# Fitting a minibinder to a DUF6075 family protein

The target, a DUF6075 family protein from Bacillaceae: MFMFPNHKDNYECLLGKDGTHPNDIERKSLFYIFAGNEEIMKQVNLFYDFQERMIKIDNDRASISSGARALVLLGYNLYNNYPSWTISELFRNLDRQNSRLAFQAIKIRFRITEQ

The starting design, a 94-residue minibinder: MTYLERASEVLAKKMARLIRRFGIKPENVGEFLEIFDEISGERFAELAEELREAERAKSEEAYEDTLGMALYVLEIAFIRALYELREALRRRAQ

The site is mostly loop. The binder's helix 1 faces the target's D49, E52 and M54. Helix 3 crosses M54, I55 and I57, reaching target E26, R27 and D58 and the stretch from Y79 to P83.

All structures and outcomes here are computed, and none has been measured. Each step modifies the working design, the best one so far, and is compared with it.

## Helix 3 and the edges of the site

Step 1 combines Y72->F and I76->S. The binder's Y72 hydrogen-bonds to target E26, and I76 rests against target N80. The pair comes out ahead in the prediction and becomes the working design. F72 lies against the target's Y79, while S76 only grazes N80. Ring packing may be worth more than the hydrogen bond, or a small polar residue may suit N80 better; this step cannot separate the two.

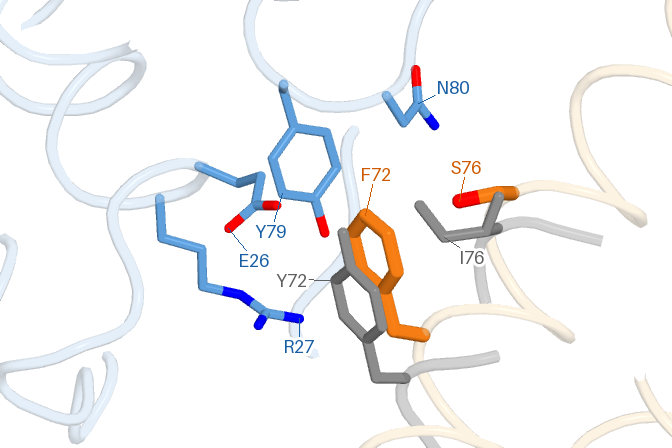
Y72->F and I76->S near target E26, R27, Y79 and N80, with old side chains gray, new ones orange and target residues blue. These views use one predicted model apiece and draw its polar contacts as dashes; the text follows the consensus of the predictions, so the two can differ.

In step 2, R86->N replaces an arginine that forms a salt bridge with target D58. The variant is expected to be a weaker binder and is dropped. It has no reliable pose to inspect, but a short, neutral asparagine cannot supply that charge pairing.

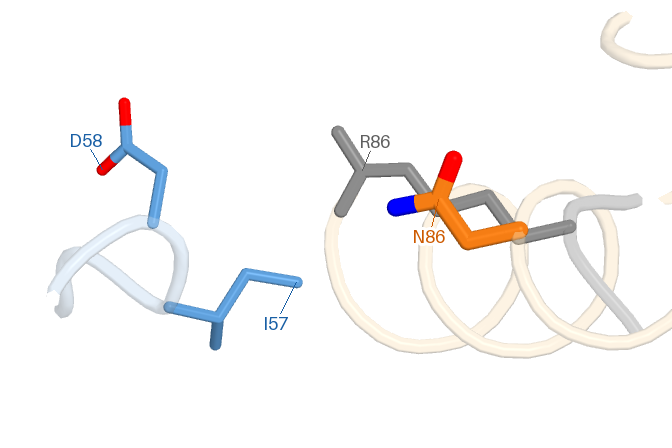
R86->N beside target I57 and D58.

Step 3 makes R21->M and Y83->L. On helix 1, R21 pairs with target D49 but also sits near the like-charged K56; Y83 leans on target Y82 and P83. This design comes out far ahead in the prediction, and both substitutions are kept. M21 spreads across target D49, E52 and M54, and L83 retains the tyrosine's partners. Binder R17 settles against E52, while F72 and E75 lose their packing on Y79. Relief of repulsion from K56 could contribute, though neither substitution is tested alone.

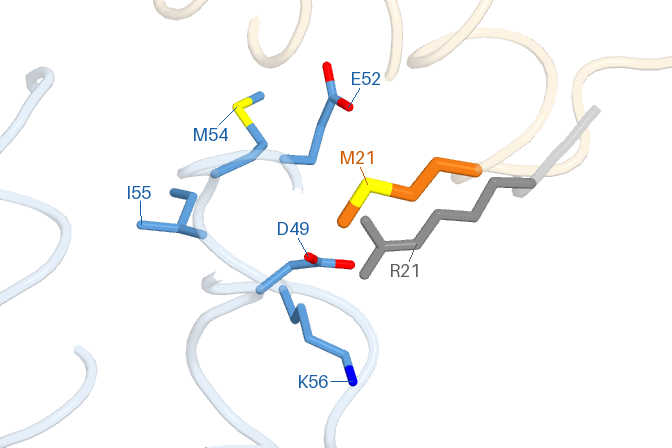
R21->M with target D49, E52, M54, I55 and K56.

## Helix 1 along E52 and M54

Step 4 pairs L18->Y with R86->F. L18 nestles against target E52 and M54, and R86 holds the bridge to D58. A much weaker binder is expected, so the working design stays. The pose is too uncertain to read. Phenylalanine gives up the charge at 86, and tyrosine may be too bulky at 18.

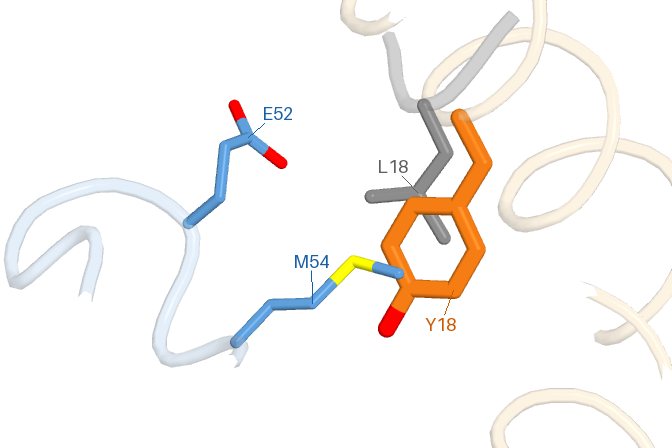
L18->Y next to target E52 and M54.

R17->L and L18->F make up step 5. Both original residues touch target E52, R17 through a salt bridge, and L18 also meets M54. The prediction puts the variant far behind, and it is discarded. L17 hardly reaches E52, and F18 keeps only M54. A loosened hold on the glutamate is a plausible cause.

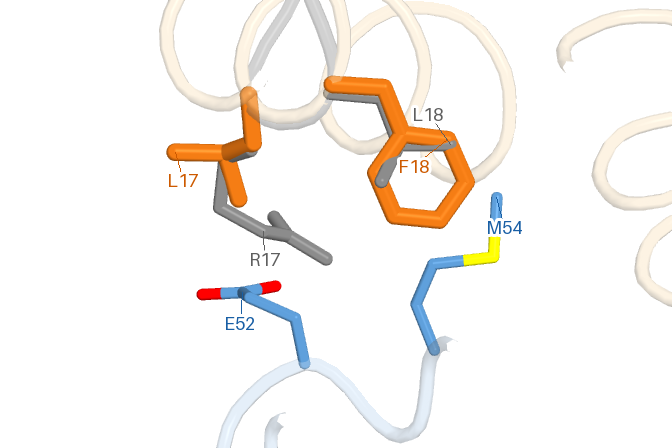
R17->L and L18->F facing target E52 and M54.

Step 6 tries K14->Y and F22->L. K14 grips target E52 with a salt bridge and a hydrogen bond to its backbone, while F22 sits on M54. The result is expected to bind much more weakly and is set aside. No dependable pose emerges. Losing the lysine's charge is a reasonable suspect, but the leucine may share the blame.

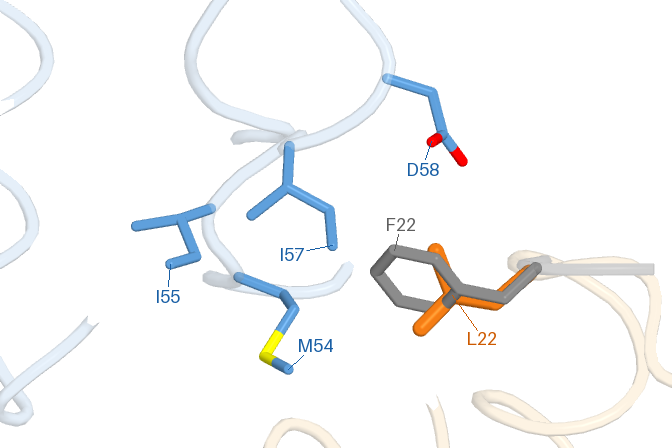
F22->L, with the variant overlaid on the earlier design's pose, near target M54, I55, I57 and D58.

Step 7 changes that E52-gripping lysine alone, with K14->H. It comes out far behind in the prediction, and K14 stays. Histidine scarcely contacts E52, and a new hydrogen bond from binder S76 to the backbone of target N80 does not compensate. Shorter and mostly uncharged, histidine probably lacks both the reach and the charge this position needs.

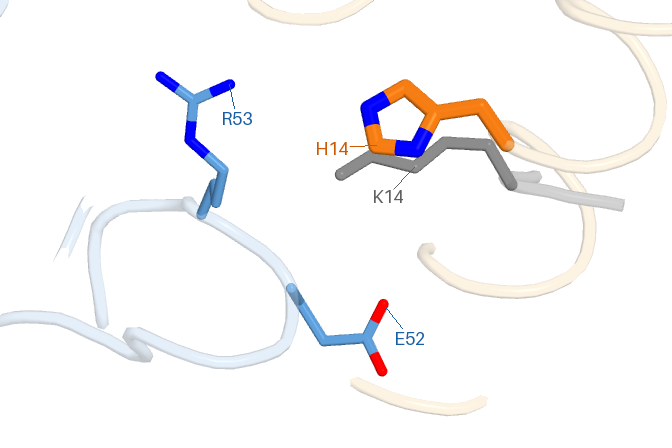
K14->H beside target E52 and R53.

## The middle of the interface

Step 8 brings I79->P and R86->K. The binder's I79 sits among target M54, I55, I57 and Y82, and R86 pairs with D58. The variant is expected to be a far weaker binder and is not kept. K86 preserves the salt bridge, but P79 loses I57 and Y82. Binder F78 and L82 pick up target M54 and I57, while M21 slips off D49 and M54. Proline is the likelier culprit, since it covers less surface and disrupts a helix's backbone hydrogen bonding.

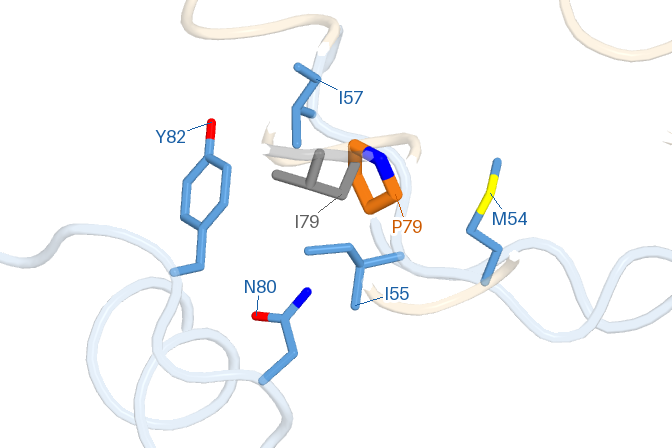
I79->P among target M54, I55, I57, N80 and Y82.

In step 9, R17->V and F22->W alter the arginine paired with target E52 and the ring resting on M54. Together they land far behind in the prediction, and neither is adopted. V17 only brushes E52. W22 extends across target M54, K56, I57 and D58, and binder E75 gains a hydrogen bond to the I55 backbone. The added contact is evidently not enough: the lost salt bridge, crowding by tryptophan, or both may outweigh it.

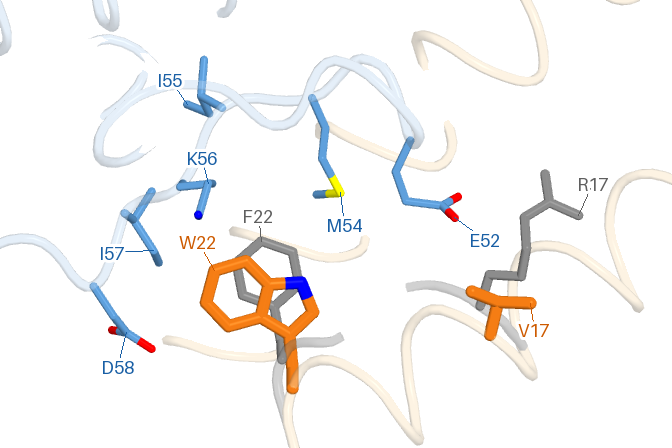
R17->V and F22->W along target E52 and M54 through D58.

Step 10 is E75->A. This glutamate forms a salt bridge with target R27, hydrogen-bonds to Y79 and lies against M54. The alanine version is expected to be a much weaker binder, so E75 remains. A75 still touches M54 but makes neither polar interaction, and on helix 1, M21 loses D49 and M54. The carboxylate appears to anchor this part of the site.

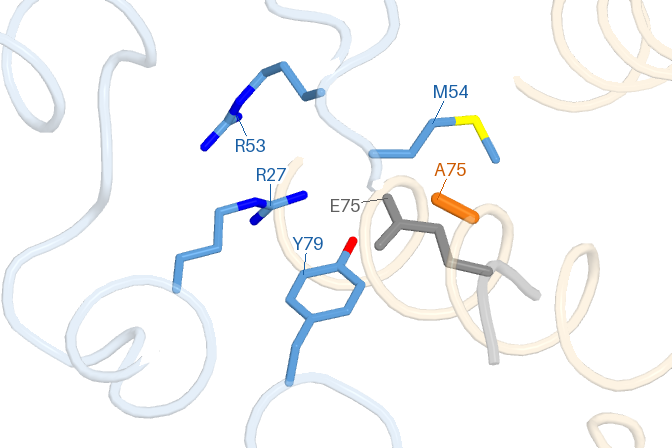
E75->A with target R27, R53, M54 and Y79.

Step 11 makes F22->M by itself, replacing the ring that lies on target M54. This one comes out ahead in the prediction and becomes the working design. M22 itself does little more than skim target D58. Elsewhere, binder F72 and E75 regain their packing on Y79, and E75 hydrogen-bonds to the I55 backbone, while R17 and M21 give up some packing. A flexible side chain may let helix 3 seat better, although similar helix 3 contacts appeared in step 9, so they cannot be the whole explanation.

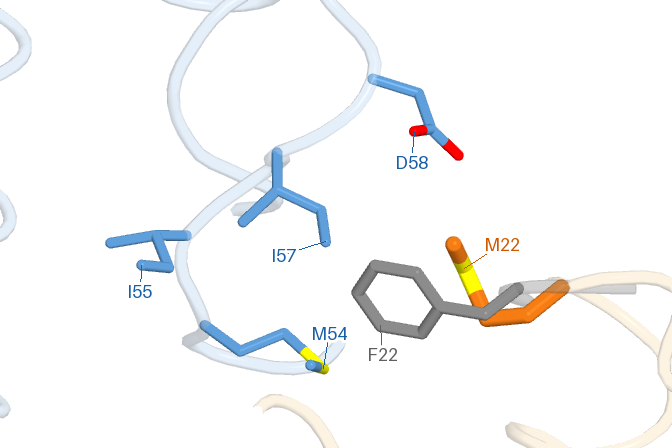
F22->M near target M54, I55, I57 and D58.

## The Y79 and N80 patch, and E52 across the site

Step 12, S76->I, restores the starting residue where serine lightly touches target N80. The prediction places it far behind, and serine is retained. Isoleucine also makes only glancing contact with N80, so the contacts do not explain the gap. A branched, greasy side chain may be poorly suited to this polar spot, which suggests that I76->S contributed in step 1.

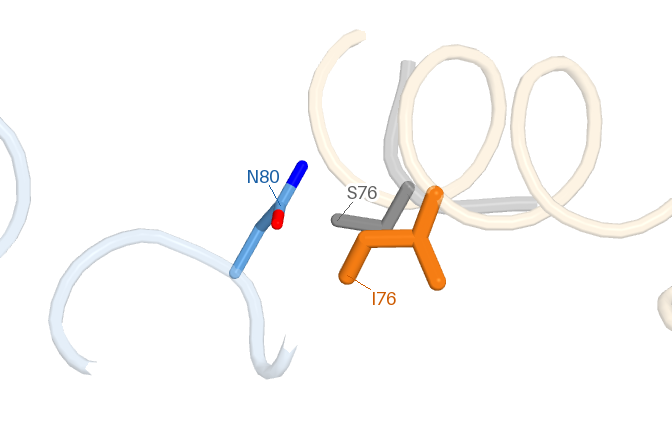
S76->I beside target N80.

Step 13 combines R17->Y and F72->R. R17 is salt-bridged to target E52, and F72 now lies against target E26, Y79 and N80. A far weaker binder is expected, and the working design is unchanged. Y17 touches E52 without any charge pairing, and R72 just skirts target D24 and R27. Either the missing bridge or the missing ring packing could account for the drop.

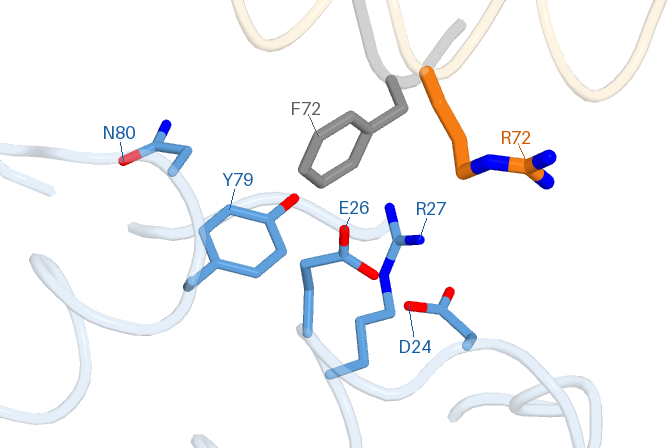
F72->R with target D24, E26, R27, Y79 and N80.

F72->S and S76->I come together in step 14, replacing the ring on target E26, Y79 and N80 and the serine at the edge of N80. The pair comes out far behind in the prediction and is dropped. I76 presses on N80, while S72 finds no lasting partner. Since S76->I was already costly alone, this says little about position 72.

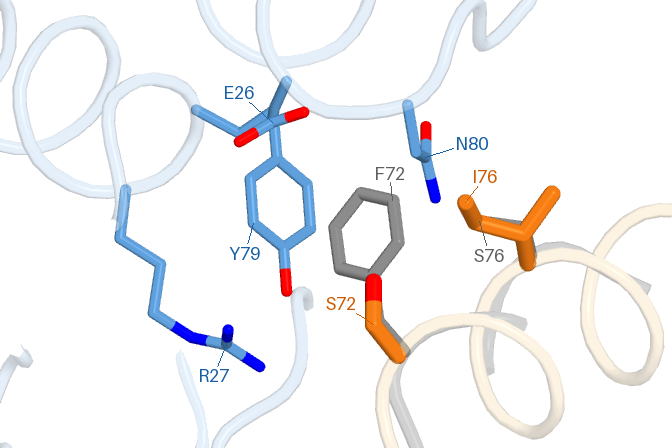
F72->S and S76->I near target E26, R27, Y79 and N80.

Step 15 returns to helix 1 with K14->N and L18->I. K14 holds the side chain and backbone of target E52, and L18 contacts M54. The variant is expected to be a much weaker binder and is not carried forward. Its pose is uncertain. Asparagine, like histidine, would lack the lysine's reach and charge, leaving the effect of isoleucine unresolved.

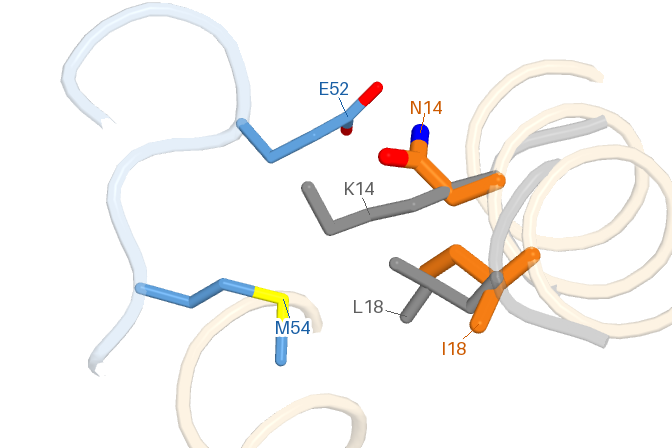
K14->N and L18->I, with the variant overlaid on the earlier design's pose, near target E52 and M54.

Step 16 makes M21->R and F72->S. M21 rests on target E52, and F72 on E26, Y79 and N80. This combination falls far behind in the prediction and is discarded. R21 forms a salt bridge with E52, and S72 hydrogen-bonds to target D24 and R27. However, binder E75 shifts toward target R53, losing M54 and its hydrogen bonds to I55 and Y79. The new polar contacts seem to come at the expense of that anchor.

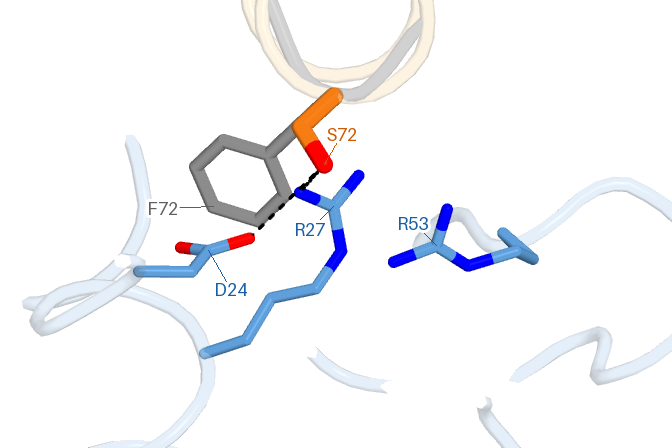
F72->S, with the old binder overlaid on the new pose, near target D24, R27 and R53.

## What this target wants

The best design overall comes from step 11 and carries R21->M, F22->M, Y72->F, I76->S and Y83->L. It has a confidently modelled interface and is expected to be a much stronger binder than the start.

Its sequence: MTYLERASEVLAKKMARLIRMMGIKPENVGEFLEIFDEISGERFAELAEELREAERAKSEEAYEDTLGMALFVLESAFIRALLELREALRRRAQ

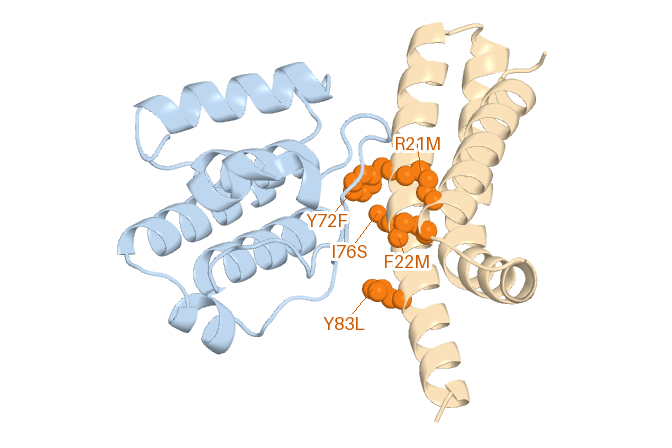
The whole final complex, with the target pale blue, the binder pale orange and side chains that differ from the start as orange spheres.

The predictions favor charged anchors around a hydrophobic center. Single substitutions support three of them: binder K14 on target E52, E75 between target R27 and Y79, and R86 at target D58. R17 also pairs with E52, though it was only ever replaced alongside another residue.

For packing, the favored design places L18 on target M54, I79 in the M54, I55, I57 and Y82 cluster, F72 against Y79, and L83 on Y82 and P83. These choices, like methionine at 21, rest on paired substitutions. Single changes show a preference for methionine over phenylalanine at 22, and for small, polar serine over isoleucine at 76.

The predictions argue against neutralizing the anchors or putting isoleucine at 76. Less directly, they discourage proline at 79, aromatic rings at 18, and trading the ring at 72 for a polar side chain.